Interviewer: The target is glutathione peroxidase from Gammaproteobacteria: MRSFLPEVTALLFSSSLLAGECSTVLDYDLRLLAGESELNLCEAYPDKVLLVVNTASKCAFTGQYEGLEALYDEYRERGLVVLGFPSNDFGAQEPGSEQEIQNFCRSTYSVGFPMFAKTSVRGETAAPFWKNLATVSGTVPKWNFHKYLIDRNGDFVAEFSSLTQPQSVRLREQIEALLQD

The starting minibinder is: RKELDKEEKEVAKKIIRKVKSILENGEKLSEEYREMLLYINDEGYVSYEKVYNGGFDEEIKKL

In silico complex, binder last:
Amino acid sequence: MRSFLPEVTALLFSSSLLAGECSTVLDYDLRLLAGESELNLCEAYPDKVLLVVNTASKCAFTGQYEGLEALYDEYRERGLVVLGFPSNDFGAQEPGSEQEIQNFCRSTYSVGFPMFAKTSVRGETAAPFWKNLATVSGTVPKWNFHKYLIDRNGDFVAEFSSLTQPQSVRLREQIEALLQD
Amino acid sequence: RKELDKEEKEVAKKIIRKVKSILENGEKLSEEYREMLLYINDEGYVSYEKVYNGGFDEEIKKL
Repeated sequence: MRSFLPEVTALLFSSSLLAGECSTVLDYDLRLLAGESELNLCEAYPDKVLLVVNTASKCAFTGQYEGLEALYDEYRERGLVVLGFPSNDFGAQEPGSEQEIQNFCRSTYSVGFPMFAKTSVRGETAAPFWKNLATVSGTVPKWNFHKYLIDRNGDFVAEFSSLTQPQSVRLREQIEALLQD
Repeated sequence: RKELDKEEKEVAKKIIRKVKSILENGEKLSEEYREMLLYINDEGYVSYEKVYNGGFDEEIKKL
């Protein structure tokens, strides 16, 4: 009887610490591109700055893959991860299979950052992860290569339109600020 | 419409200059460039009709 009171108290303290471990923004199980593996973003990327991008292989902005890979290479050792989400929602510019998309990213742009299953990013058919991002940011993706920036605590910080290139000063300054901690 | 920053304005201007180059060489716009021009038109930054019909400099000045 007497040993239960100390353990209950310790469990309560542990529960309060757990309340801040996974934001509602990152608590999603997502499938990797061209595979069966799933991961939870909180579990996979603890204490990381995340740049979340909807992508397409047949867009006038598809060259942004080069700049996104360069960002990832430059900042990955400091805690940046770029997350790519192929989507056919804008101009039907991602029509291929997930295997075709993976082959394209690897062969044409040498993409080394994580790529996820092809998904919908807007409207009523949007994946729950993307619906929640639109809600917390106040901005739904309007075209291919829209970007959301998420801090190390898993909180939404900034969004960037398709017209913001990966090399932009504004995007890089935000990344630098978030990586300071 | 949302205000573009300096770098975003330069991207929009580069799109118009690329469309100008394609059309002045007697080429057709690819689907990718047609859809991109429609996107920046729908966001209110340029007129698709004016750009496609040769109003390149006027639309660049607007940015």

Designer: Every structure and binding effect discussed here is a prediction, and nothing has been measured.

Interviewer: In the binder's second helix, Ile40 rests against target Leu163. What does p.Ile40Thr do?

Designer: The mutant underperforms badly in silico. It has no reliably predicted pose, so its contacts can't be read. Threonine is probably too small and polar to partner the leucine.

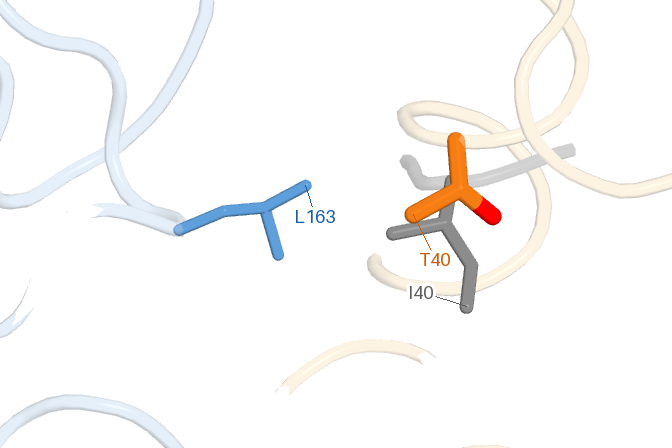
The p.Ile40Thr edit, with the old side chain in gray, the new one in orange and target Leu163 in blue. Here and below, any dashes link polar atoms that lie close in one sampled model; the text follows the consensus of the predictions, so the two can differ.

Interviewer: Glu35, on the same helix, lies against target Trp143. How about p.Glu35Leu?

Designer: It outperforms the start in silico and becomes the parent sequence. Leucine keeps the tryptophan contact and also reaches target Gly91 and Gln93. A nonpolar side chain likely suits that aromatic surface better than a charged one.

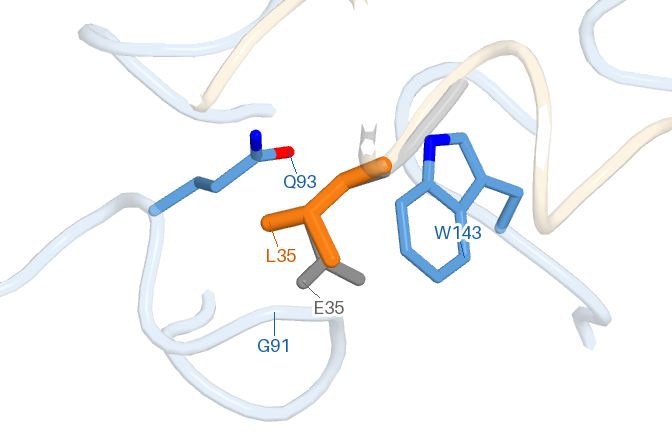
The p.Glu35Leu edit beside target Gly91, Gln93 and Trp143.

Interviewer: In the binder's first helix, Val11 touches target Gln165. What happens with p.Val11Ala?

Designer: That underperforms the parent sequence. Alanine touches target Leu163 instead, while binder Tyr39 loses its contact with that leucine. Valine's bulk may help keep the surrounding side chains seated.

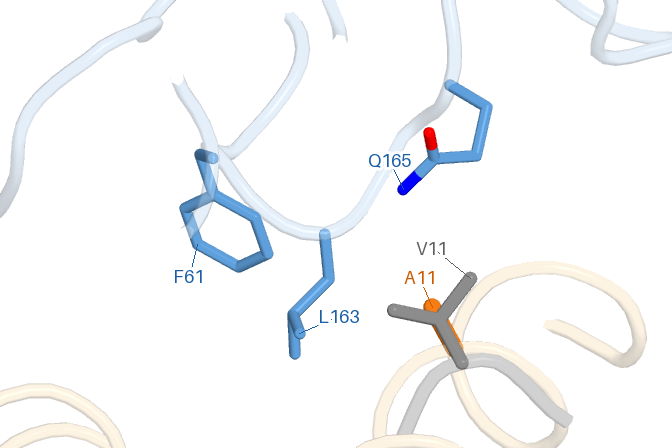
The p.Val11Ala edit with target Phe61, Leu163 and Gln165.

Interviewer: Binder Ile22, also in the first helix, has no consistent contact with the target. And p.Ile22Thr?

Designer: The mutant outperforms in silico, so this edit joins p.Glu35Leu in the parent sequence. Threonine makes no lasting contact either, and binder Leu35 loses target Gly91. The contacts don't explain the gain.

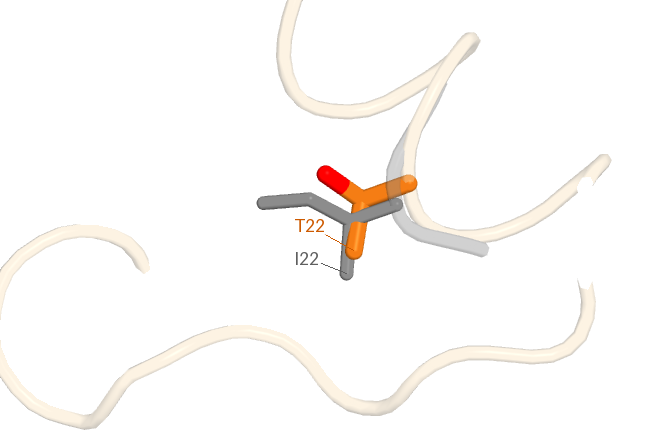
The p.Ile22Thr edit, with no target residue near enough to draw.

Interviewer: On this background, Ile40 still meets target Leu163. How does p.Ile40Thr fare here?

Designer: It underperforms by a wide margin. Threonine fails to hold any contact with the target, which again suggests that this position needs a larger hydrophobic side chain.

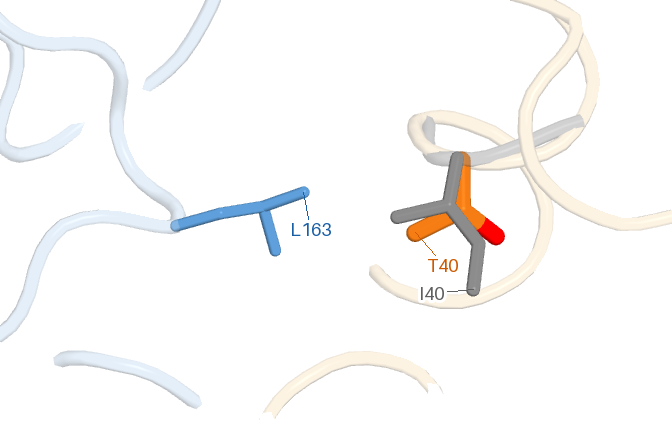
The p.Ile40Thr edit near target Leu163.

Interviewer: Lys2, in the binder's opening loop, forms a salt bridge with target Glu159 but sits near the like-charged target Arg170. What about p.Lys2Tyr?

Designer: In silico, it underperforms. Tyrosine leans on target Ser161 and hydrogen-bonds to Arg170, but these apparently don't make up for the salt bridge. Target Phe61 also trades binder Tyr39 for Val11.

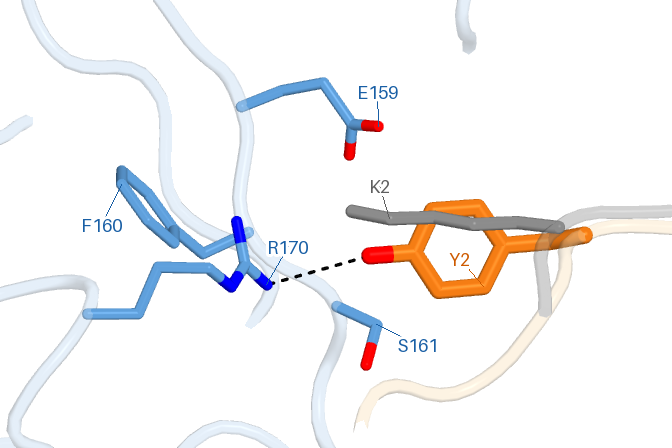
The p.Lys2Tyr edit with target Glu159, Ser161 and Arg170.

Interviewer: Glu7, in the first helix, touches target Ser168 and Val169 and hydrogen-bonds to the valine's backbone. What does p.Glu7Asp change?

Designer: The mutant comes out about level, and the parent sequence stays. Aspartate no longer nestles against the valine but keeps the serine contact and the backbone hydrogen bond, which may be the part that matters.

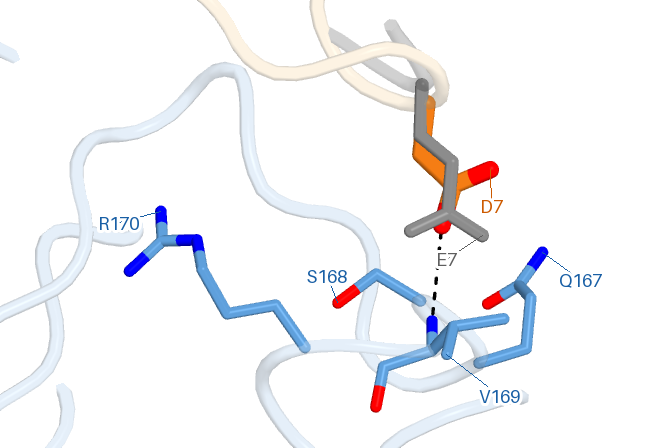
The p.Glu7Asp edit alongside target Ser168 and Val169.

Interviewer: Asp5, in the opening loop, makes a salt bridge with target Arg170. How does p.Asp5Glu do?

Designer: It underperforms severely in silico. Glutamate still touches the arginine, but the salt bridge is gone, and contacts around target Phe61 and Trp143 shift. The extra methylene probably puts the same charge in an unsuitable place.

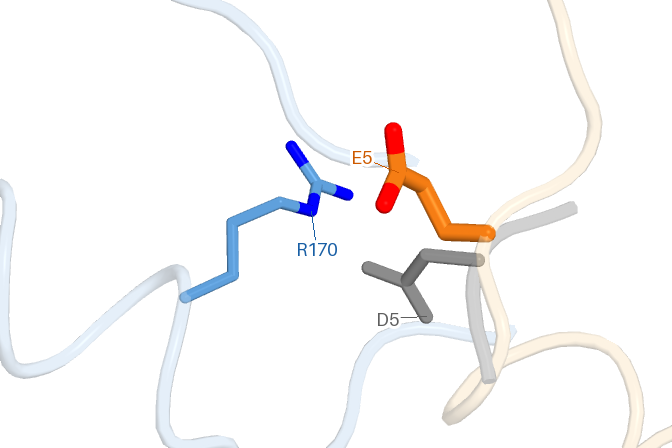
The p.Asp5Glu edit next to target Arg170.

Interviewer: Met36, in the second helix, sits against target Ala60 and Phe61. What comes of p.Met36Glu?

Designer: This mutant greatly underperforms the parent sequence. Glutamate keeps both contacts and even touches and hydrogen-bonds to target Trp143. Confining a charge among largely nonpolar residues likely costs more than that bond returns.

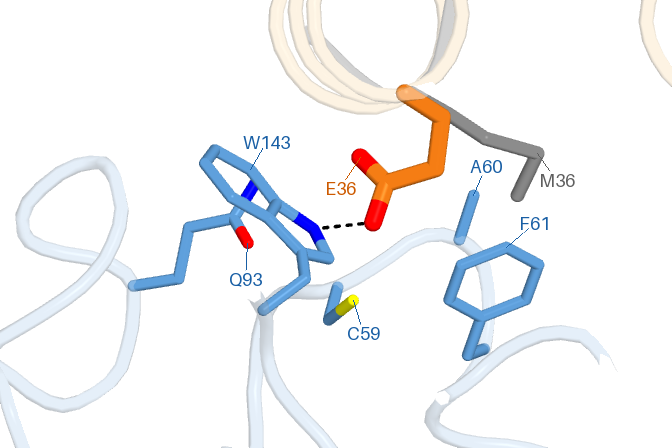
The p.Met36Glu edit among target Ala60, Phe61 and Trp143.

Interviewer: A turn away, binder Tyr33 also contacts target Ala60. And p.Tyr33Phe?

Designer: It roughly matches the parent sequence and isn't carried forward. Phenylalanine only grazes the alanine, while binder Glu7 gains a hydrogen bond to the backbone of target Arg170, and binder Glu8 gains one to target Ser161. The hydroxyl seems dispensable.

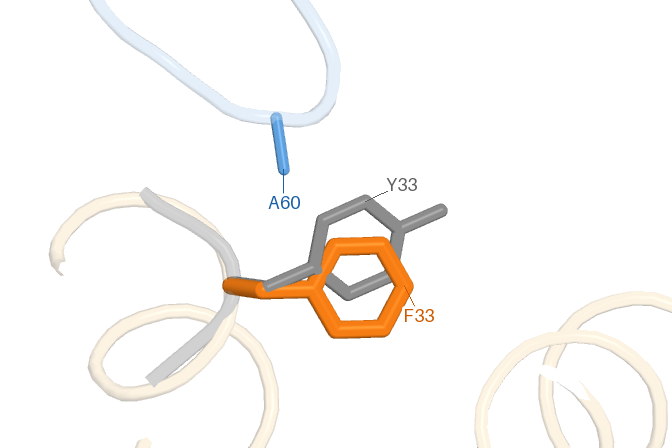
The p.Tyr33Phe edit beside target Ala60.

Interviewer: Its neighbour Glu32 lies along a target loop, at Cys59 and Ala60. What does p.Glu32Phe give?

Designer: A mutant that underperforms heavily in silico. No dependable binding pose emerges, so the cause is uncertain, but a rigid ring may be too bulky to fit against that loop.

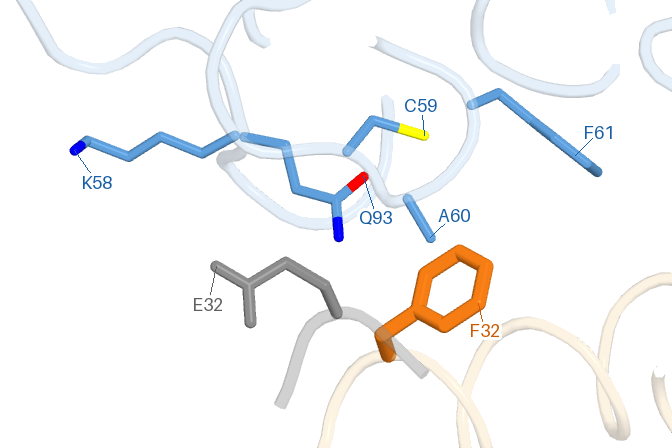
The p.Glu32Phe edit with target Lys58, Cys59 and Ala60.

Interviewer: Tyr45, in the loop after the binder's second helix, presses on target Leu163. How about p.Tyr45Met?

Designer: The parent sequence far outperforms it. Methionine finds no stable contact, and binder Glu7, Tyr39 and Glu43 lose their packing against target Val169, Phe61 and Lys142, respectively, despite some gains elsewhere. The ring may brace the interface in a way a flexible chain cannot.

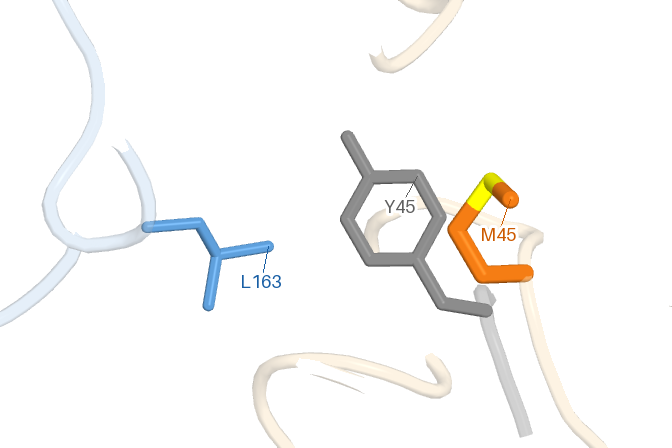
The p.Tyr45Met edit near target Leu163.

Interviewer: Back to binder Glu7, which touches target Ser168 and Val169 and bonds to the latter's backbone. What happens with p.Glu7Asn?

Designer: It underperforms sharply in silico. Asparagine merely brushes the serine and loses the backbone bond, and contacts elsewhere rearrange. Since the similarly sized aspartate is tolerated, the negative charge probably matters. Carboxylates make good partners for exposed backbone NH groups.

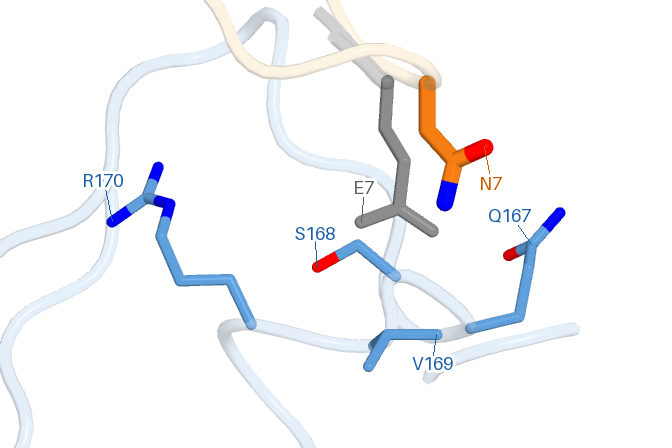
The p.Glu7Asn edit alongside target Ser168 and Val169.

Interviewer: Binder Lys2 pairs with target Glu159, close to target Arg170. What does reversing its charge with p.Lys2Glu do?

Designer: The mutant underperforms. The salt bridge gives way to two neighbouring negative charges, although binder Leu35 regains target Gly91. Together with the tyrosine mutant, this suggests that a positive charge is useful here.

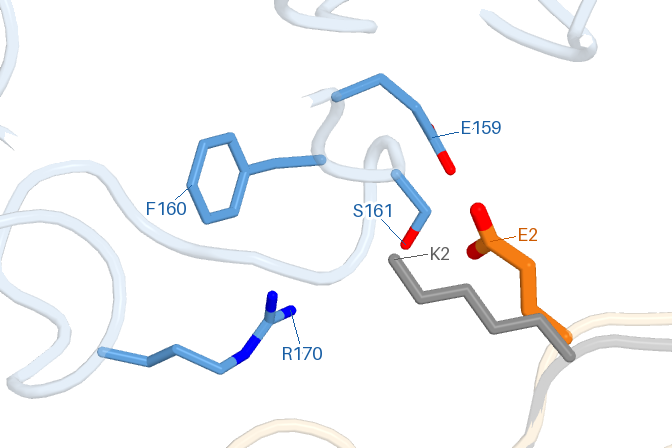
The p.Lys2Glu edit with target Glu159 and Arg170.

Interviewer: Glu8, in the first helix, touches target Leu163, hydrogen-bonds to target Thr164 and forms a salt bridge with target Arg170. And p.Glu8Asp?

Designer: It underperforms in silico. Aspartate keeps those partners and adds hydrogen bonds to target Ser161 and the threonine's backbone. However, binder Leu4 comes off Leu163, and binder Glu43 swaps packing for a salt bridge at target Lys142. The shorter side chain may gain its bonds at the expense of nearby packing.

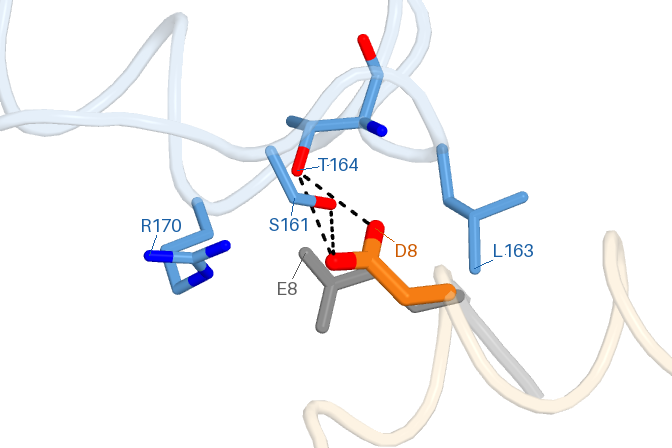
The p.Glu8Asp edit among target Ser161, Leu163, Thr164 and Arg170.

Interviewer: Returning to binder Met36, against target Ala60 and Phe61, how does p.Met36Ala fare?

Designer: It outperforms the parent sequence by a wide margin in silico and is kept. Alanine only skims Ala60, but binder Glu32 now reaches target Lys58, and binder Leu35 reaches target Gly91. A small, uncharged residue may let the helix settle more comfortably than methionine or glutamate does.

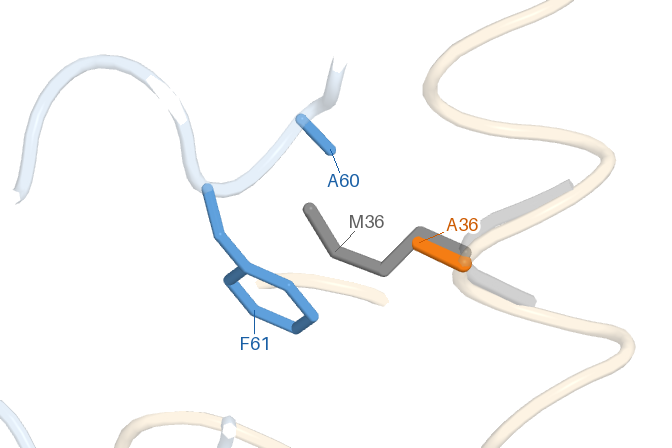
The p.Met36Ala edit beside target Ala60 and Phe61.

Interviewer: Which design ranks highest overall?

Designer: The one combining p.Ile22Thr, p.Glu35Leu and p.Met36Ala. It far outperforms the start in silico, and its interface is predicted with confidence. Its sequence is: RKELDKEEKEVAKKIIRKVKSTLENGEKLSEEYRLALLYINDEGYVSYEKVYNGGFDEEIKKL

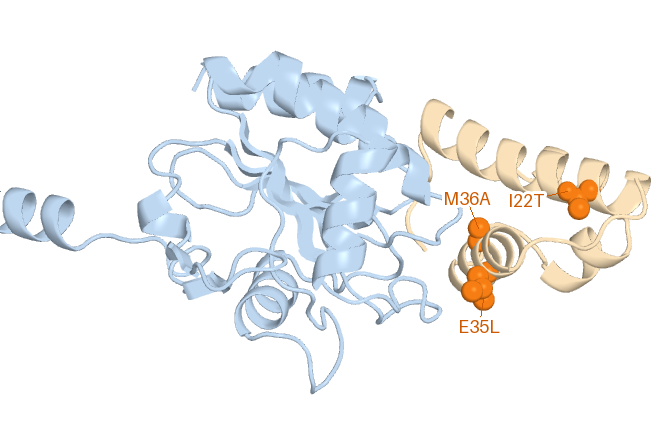
The whole final complex, with the target in pale blue, the binder in pale orange and the side chains changed by p.Ile22Thr, p.Glu35Leu and p.Met36Ala as orange spheres.

Interviewer: So what does this target want from a binder?

Designer: The predictions favor hydrophobic cover for target Leu163, supplied by binder Leu4, Val11, Tyr39, Ile40 and Tyr45. They also favor leucine at binder position 35, against target Trp143, with a small residue at 36. Binder Ile15 and Tyr39 cover target Phe61, though no mutant tests either.

Among the polar contacts, they favor binder Lys2 opposite target Glu159, binder Asp5 and Glu8 at their present lengths opposite target Arg170, and either acidic residue at binder position 7 for the backbone of target Val169.

On the binder, they argue against shrinking Val11, making Ile40 polar, replacing the Tyr45 ring with a flexible chain, or placing a bulky ring at 32 or a negative charge at 36. Extra hydrogen bonds alone don't ensure better predicted binding, and the fit of each side chain appears to count for more.